Designing a Minibinder for a DUF2218 Protein

The surface our binder covers is mostly helical, a patch of aromatic rings, histidines and positively charged side chains on a DUF2218 domain-containing protein from Hyphomicrobiales. The binder, 84 residues long, meets it with its second and third helices and its tail.

The target sequence is: MPVSEARIQSEYAQRYVGQLCKHFQHKLPVEYRAGTPTATGHITFEFGSCDLVGEDEILTMRAVAETEDDLRRLEDVLARHLERFAFRDNPPIVWADAA

The starting binder is: SGREDVRMFRRLIREFERLAERVRRGRYDREVLREAREFERLLREFGRRQQQNQGQQQLTQREENILFGMIAAVIYLLDYNLPV

In silico complex, binder last:
């Protein structure tokens, strides 16, 4: 299955896991565990899924989908939402395919 | 300046409170959503400016929490009925 990962440097990494998970919770299946040093989340989309980990000022988003097109759609959805929440530091979001 | 930042922060809080009150009163229409989008734009611009002004007085943890709370609430409002 196609897999992509973004590793984002941010002092707000744990907060962003929470904000993304809480945002989607009313529309999608979400598992969210708040905490320090580590916050984790899992969001299930109709076209794929994403694991989120916030730890040590790194936010990791790992997207998985059945097709390359669905993977790119998932990357776009996740990045667009994170960009809106990340108004304080606007960290770069760079996806890399993971095989 | 720090004084301009305090004034803008207070303005953002007032605008958020106005928007929230209109939503509480059941005024969830196209005009409210248009104003919410503009508020999101202003809030995001303020946040970026604060990060870029290293010679200015930084926000307190409490003020930062308020900003993050406001952005989360306005995004929730704007996206509530939209498909993913």
């Amino acid at each position: 299955m196609p897999v992509s990962e973004a590793r984002i440097q941010s002092e707000y990494a744990q907060r962003y896991v929470g904000q993304l998970c809480k945002h989607f919770q009313h529309k999608l299946p979400v598992e969210y565990r708040a905490g320090t040093p580590t916050a984790t989340g899992h969001i299930t989309f109709e076209f794929g899924s994403c694991d989120l980990v916030g730890e040590d000022e790194i936010l990791t988003m790992r997207a998985v989908a059945e097709t390359e097109d669905d993977l790119r759609r998932l990357e776009d959805v996740l990045a667009r939402h994170l960009e809106r929440f990340a108004f304080r530091d606007n960290p770069p979001i760079v996806w890399a395919d993971a095989a | 300046s720090g004084r301009e930042d305090v004034r803008m922060f207070r303005r953002l809080i007032r605008e958020f409170e106005r928007l929230a009150e209109r939503v509480r009163r059941g005024r969830y229409d196209r005009e409210v959503l248009r104003e919410a989008r503009e508020f999101e734009r202003l809030l995001r611009e303020f946040g970026r400016r604060q990060q870029q002004n290293q010679g200015q007085q930084q926000l307190t943890q409490r003020e930062e929490n308020i900003l993050f709370g406001m952005i989360a609430a306005v995004i929730y409002l704007l996206d509530y009925n939209l498909p993913v």

Every structure and outcome here is computed from a structural model, so treat each as a likely prediction that no measurement has verified. Substitutions are always in the binder, and each mutant is made from and compared with the working design, the best one so far.

For binding to the target, is E40D/I71S an upgrade or a downgrade? A large predicted downgrade. On helix 2, Glu40 forms a salt bridge with the target's Arg84, which the shorter aspartate hardly reaches. On helix 3, Ser71 still touches the target's Phe87, but offers the ring much less nonpolar surface than isoleucine does. Either change could contribute.

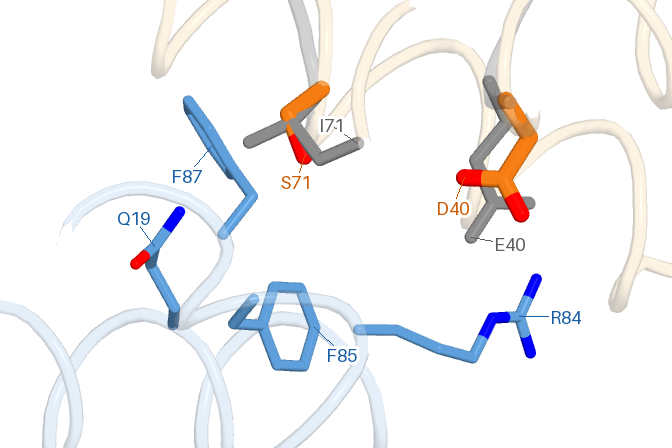
I71S and E40D are shown near target Gln19, Arg84, Phe85 and Phe87, with old side chains gray, new ones orange and target residues blue. Dashes in these pictures mark polar contacts in a single prediction; some don't hold up in repeat predictions, and the text doesn't count them.

Which direction does binding move with Q51H/F68L? Sharply downward in the model, which cannot place this mutant reliably. Gln51 had hydrogen-bonded to the backbone of the target's Arg88, while Phe68, on helix 3, lay among the target's Tyr12, Arg15, Tyr16, Phe87 and Arg88. Leucine may fill that site poorly, though we have no new contacts to check.

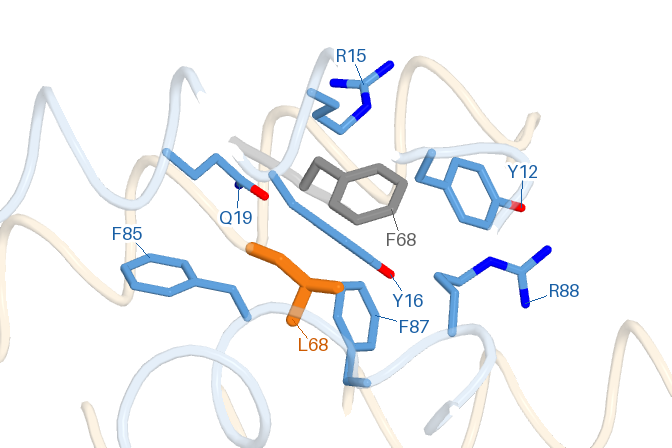
F68L is laid onto the earlier design's pose, among target Tyr12, Arg15, Tyr16, Phe87 and Arg88.

True or false: R44L/Y80H would boost the binder's affinity? False; predicted affinity falls a long way. Leu44 keeps contact with the target's Phe87 but cannot make arginine's hydrogen bonds to the target backbone at Glu83 and Arg84. At the end of helix 3, His80 loses the packing and backbone hydrogen bond that Tyr80 had with the target's His26.

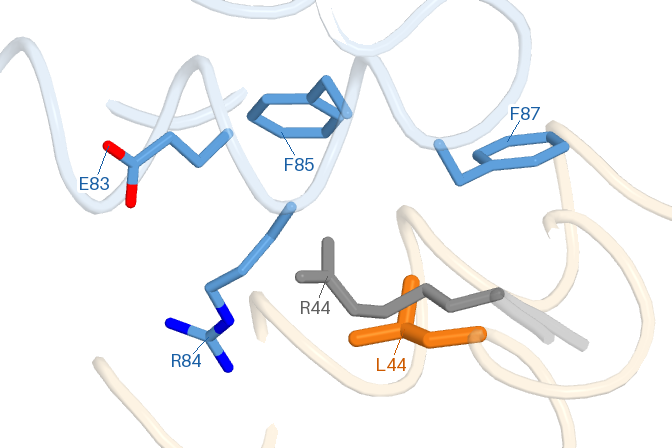
R44L is shown with target Glu83, Arg84, Phe85 and Phe87.

True or false: L43Y/I75L would cost the binder some binding? False; it is predicted to gain. Tyr43, on helix 2, rests against the target's Phe87 as leucine did, and adds hydrogen bonds to the target backbone at Arg84 and Phe85. Leu75, on helix 3, keeps isoleucine's contacts with those two residues. The new bonds or a better-fitting shape could explain the gain, and this mutant becomes the working design.

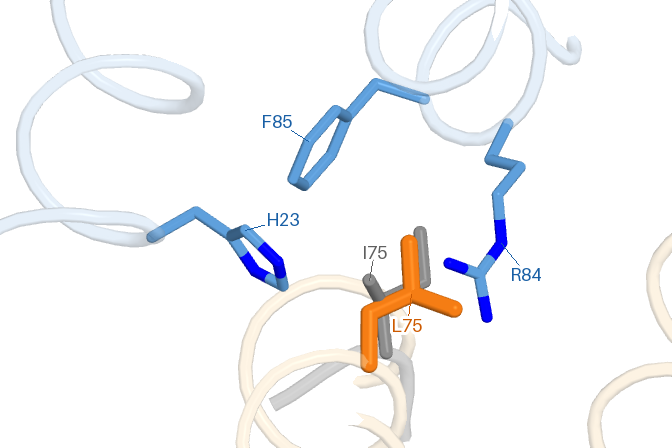
I75L is shown with target His23, Arg84 and Phe85.

Is Y43I/G47N/L82K an upgrade or a downgrade? An upgrade, by prediction. Ile43 gives up tyrosine's hydrogen bonds but stays against the target's Phe87. One turn along, where glycine only grazed that residue, Asn47 lies against the target's Phe87 and Arg88, hydrogen-bonding to the backbone of the first and also to the second. In the tail, Lys82 preserves a backbone bond to the target's Lys27. Asn47 seems the likeliest contributor, and all three substitutions carry forward.

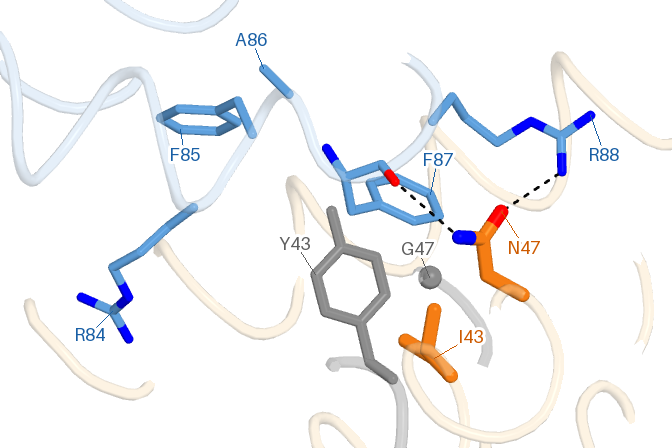
Y43I and G47N are shown along target residues Arg84 through Arg88.

Which way does binding move with N47Q/A72N/L75R? Far downward, the model says, and it offers no trustworthy arrangement of the complex. Leu75 had nestled against the target's Arg84 and Phe85, so arginine there might bring like charges together. Asn72 adds polar bulk near the target's Phe85, and Gln47 lengthens a side chain that already reached its partners.

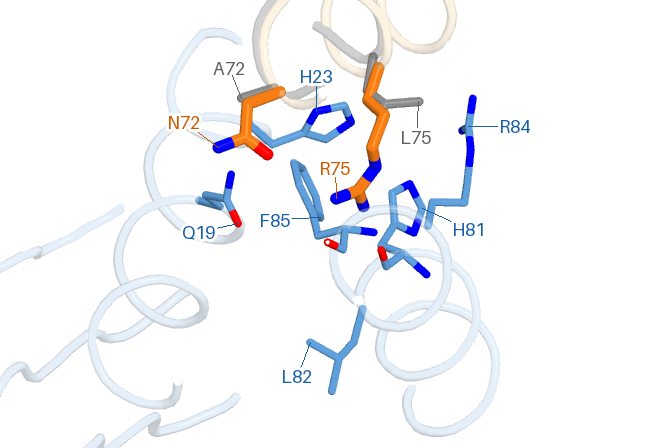
A72N and L75R are laid onto the earlier design's pose, near target Gln19, His23, Arg84 and Phe85.

True or false: Q50R/Y76F/K82V would raise affinity? False; computed affinity goes down. Phe76 still leans on the target's His26, and Val82 keeps the backbone bond to the target's Lys27. On helix 2, however, Gln50 had hydrogen-bonded to the target's Arg88, and Arg50 finds no lasting partner, perhaps because the two arginines repel.

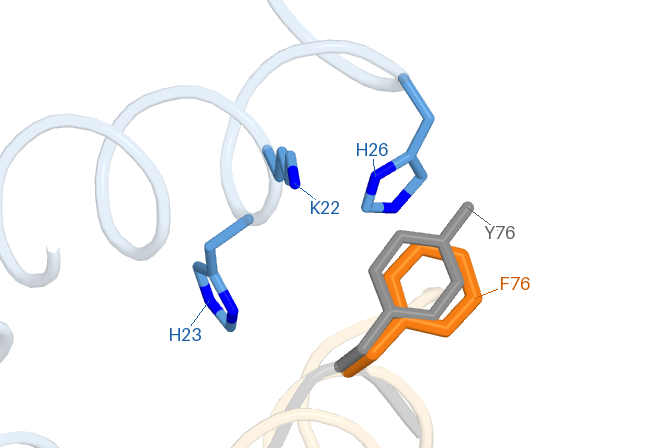
Y76F is shown with target Lys22, His23 and His26.

True or false: F68Y/L75A would cost some binding? True, a loss is predicted. Tyr68 keeps phenylalanine's contacts and even adds a hydrogen bond to the target's Tyr16. But the small Ala75 no longer reaches the target's Arg84, and the binder's Asp79 loses its salt bridge to that arginine. These losses may outweigh the added bond.

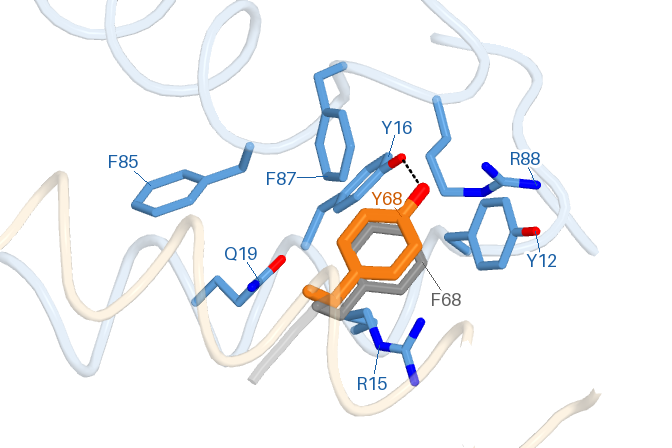
F68Y is shown among target Tyr12, Arg15, Tyr16, Phe87 and Arg88.

Is R44H/N47Y/D79E an upgrade or a downgrade? A steep downgrade in the model. His44 keeps a hydrogen bond to the target backbone at Arg84, but Tyr47 loses the one at Phe87. Near the end of helix 3, Glu79 retains the salt bridge to the target's Arg84 while losing aspartate's hydrogen bond to the target's His23. Much survives, so the contacts only partly explain the fall.

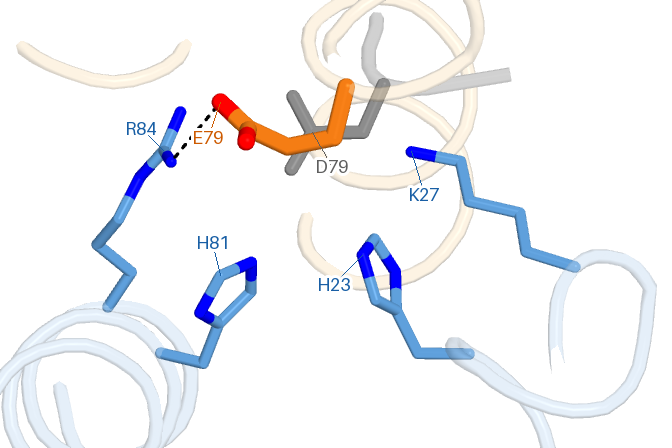
D79E is shown with target His23, Lys27, His81 and Arg84.

Where does binding go with E40Q/D79E? Predicted binding drops far, and the mutant's position on the target is uncertain. Both original acids paired with the target's Arg84; now one is neutral and the other longer. A second poor result with Glu79 suggests that reach matters there as well as charge, although neither mutant isolates it.

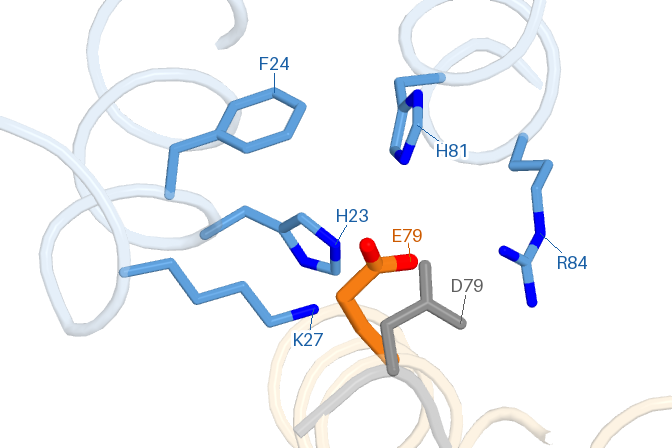
D79E is laid onto the earlier design's pose, near target His23, Phe24, Lys27, His81 and Arg84.

True or false: F68H/Y80R would boost affinity? False; it is expected to fall greatly. The smaller, more polar His68 loses contact with the target's Tyr16 and Phe87, and Arg80 only brushes the target's His26, which tyrosine had lain against. Both sites plausibly prefer a larger aromatic ring.

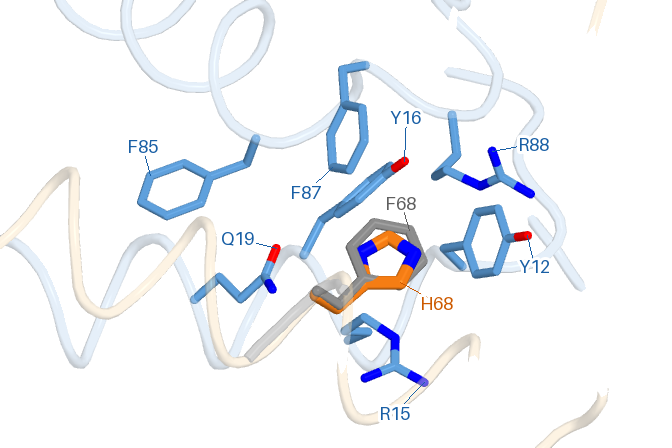
F68H is shown among target Tyr12, Arg15, Tyr16, Phe87 and Arg88.

True or false: D5L/I71M would cost the binder some of its hold? False; modelled binding improves. Position 5, on helix 1, has no stable contact with the target before or after. Met71 meets the target's Phe87 just as isoleucine did. Flexible methionine may fit the ring better, or leucine may steady its helix, but the contacts do not settle it. Both substitutions join the working design.

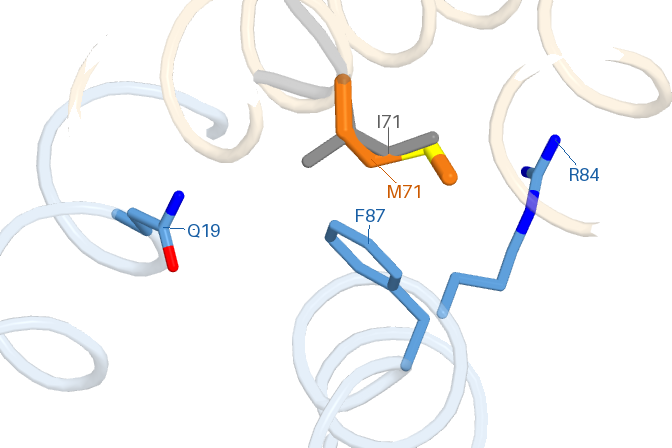
I71M is shown with target Gln19, Arg84 and Phe87.

Is N47P/D79N/N81Y an upgrade or a downgrade? A severe predicted downgrade. Pro47 loses the hydrogen bonds to the target's Phe87 and Arg88, and proline tends to distort a helix. Neutral Asn79 gives up the salt bridge to the target's Arg84 and the hydrogen bonds to its His23 and His81. In return, Tyr81 in the tail merely skims the target's Lys27.

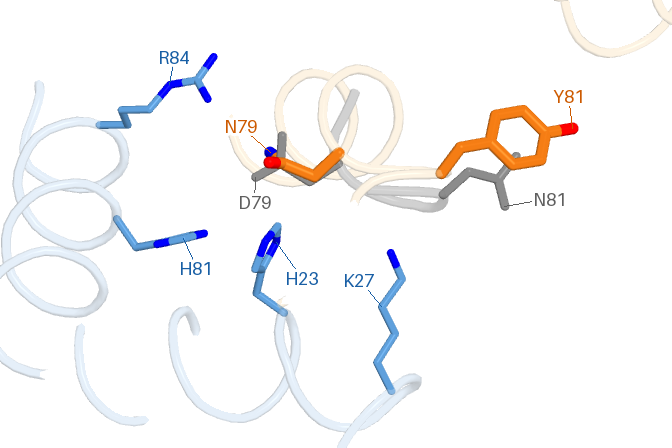
D79N and N81Y are shown with target His23, Lys27, His81 and Arg84.

Which direction does binding move with L59Q/E64D? Downward, by prediction. Position 59, in a loop, had little contact to lose. Early in helix 3, Asp64 keeps the salt bridge to the target's Arg88 but loses glutamate's packing there, along with both packing and a hydrogen bond at the target's Tyr12. Glutamate's extra carbon appears useful here.

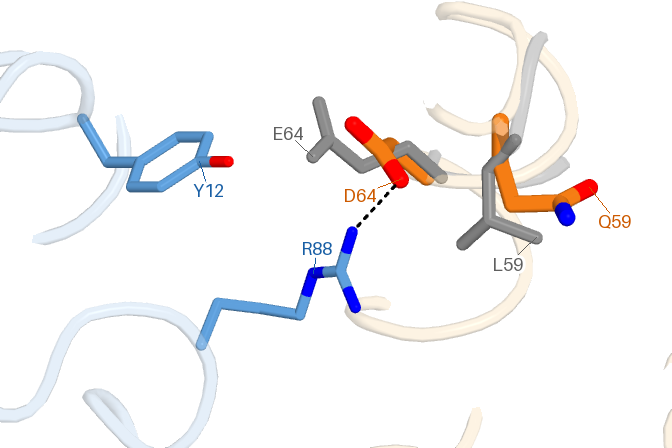
E64D and L59Q are shown with target Tyr12 and Arg88.

True or false: N47Q/M71A would strengthen binding? False; computed binding is much weaker. Gln47 still engages the target's Arg88 but misses the backbone of its Phe87, and the binder's Gln51 loses its bond to the Arg88 backbone. Ala71 remains against the target's Phe87 with far less side chain to offer. Altered hydrogen bonding and thinner packing may both matter.

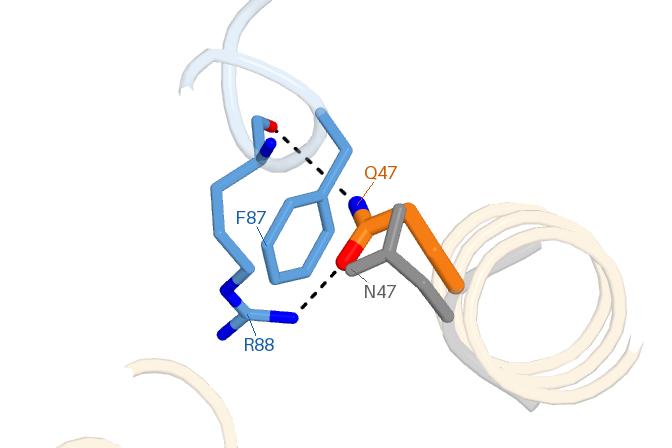
N47Q is shown with target Phe87 and Arg88.

True or false: L59W/E64D/K82Y would cost some binding? True, and the predicted loss is large. Trp59 gains contact with the target's Arg88, and Tyr82 keeps the backbone bond to its Lys27. This time Asp64 holds both polar links, to the target's Tyr12 and Arg88, yet again loses the packing against them. That may contribute, though the size of the drop is unexplained.

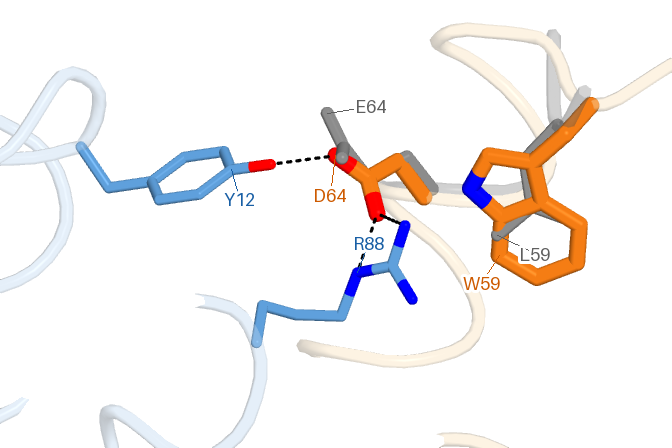
E64D and L59W are shown with target Tyr12 and Arg88.

Is E40R/A72L/L75V an upgrade or a downgrade? A major downgrade in the model. Arg40 loses the salt bridge to the target's Arg84, while Val75 keeps leucine's partners. Leu72 presses against the target's Gln19, Lys22, His23 and Phe85, but the binder's Arg44 and Tyr80 each lose a hydrogen bond. Added bulk at position 72 may wedge the surfaces apart, so more contact need not mean a better fit.

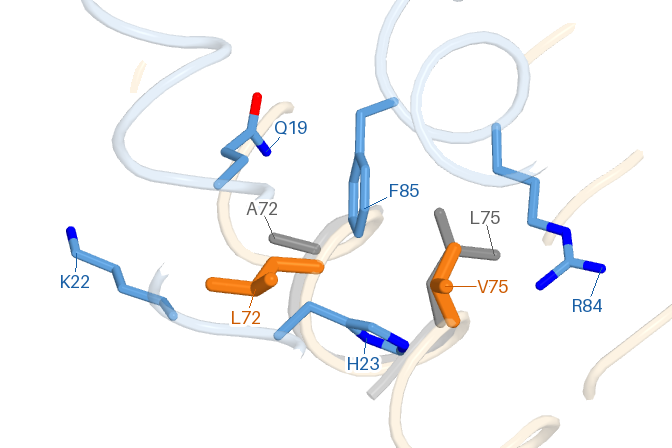
A72L and L75V are shown with target Gln19, Lys22, His23, Arg84 and Phe85.

Which way does binding go with E64I/L78F/Y80V? Steeply downward, as modelled. Nonpolar Ile64 can form neither the hydrogen bond to the target's Tyr12 nor the salt bridge to its Arg88, and Val80 lets go of the target's His26. Phe78 gains contact with the target's Arg84, but the binder's Asp79 loses its salt bridge there. Both ends of helix 3 thus seem to loosen.

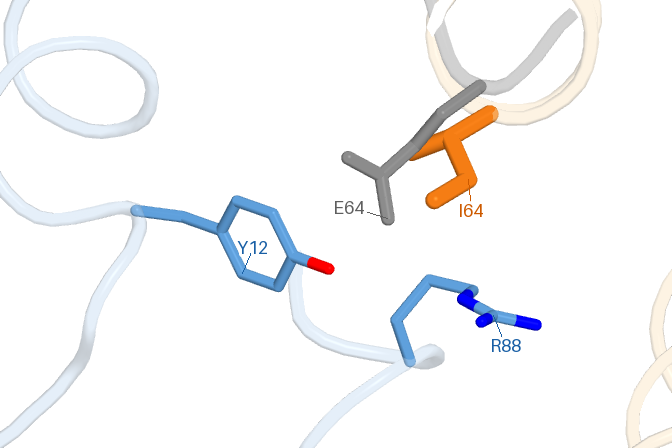
E64I is shown with target Tyr12 and Arg88.

True or false: E40R/N65A would boost affinity? False; predicted affinity stays about level, and the working design is unchanged. Arg40 replaces a salt bridge with a like charge beside the target's Arg84, and Ala65 drops a hydrogen bond to the target's Arg15. Apparently neither link is essential, which shifts suspicion onto the accompanying substitutions in the earlier mutants at position 40.

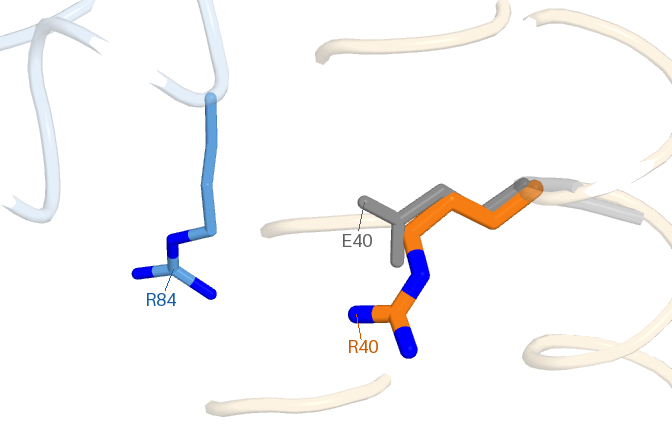
E40R is shown with target Arg84.

The best design overall therefore carries D5L/L43I/G47N/I71M/I75L/L82K. It is predicted to bind far better than the start, and the model is confident of its interface.

Its sequence is: SGRELVRMFRRLIREFERLAERVRRGRYDREVLREAREFERLIREFNRRQQQNQGQQQLTQREENILFGMMAAVLYLLDYNKPV

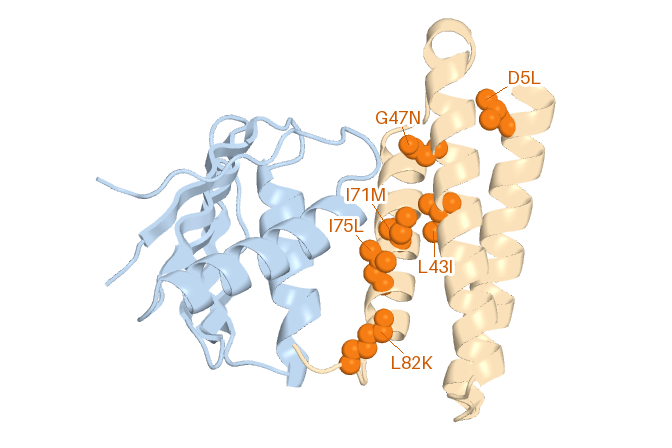
The whole final complex is shown with the target pale blue, the binder pale orange and side chains that differ from the start as orange spheres.

So what does this target want from a binder? Since the substitutions come in groups, each preference is an inference. The predictions favor nonpolar cover for the target's Phe87, supplied by the binder's Ile43, Leu67, Phe68 and Met71, with Leu75 against the target's Arg84 and Phe85. Around these they favor polar side chains of particular lengths: Asn47 for the target's Phe87 backbone and Arg88, Glu64 for its Tyr12 and Arg88, and Asp79 for its His23, His81 and Arg84. They also favor keeping the binder's Tyr80 against the target's His26.

On the binder, the predictions argue against shrinking positions 71 and 75, enlarging Ala72, replacing Phe68, or placing arginine at 50 or 75, near the target's own arginines. Positions 40 and 65 look more forgiving. Be wary even of conservative swaps at 47, 64 and 79, where every mutant with a side chain one carbon longer or shorter is predicted to bind less well.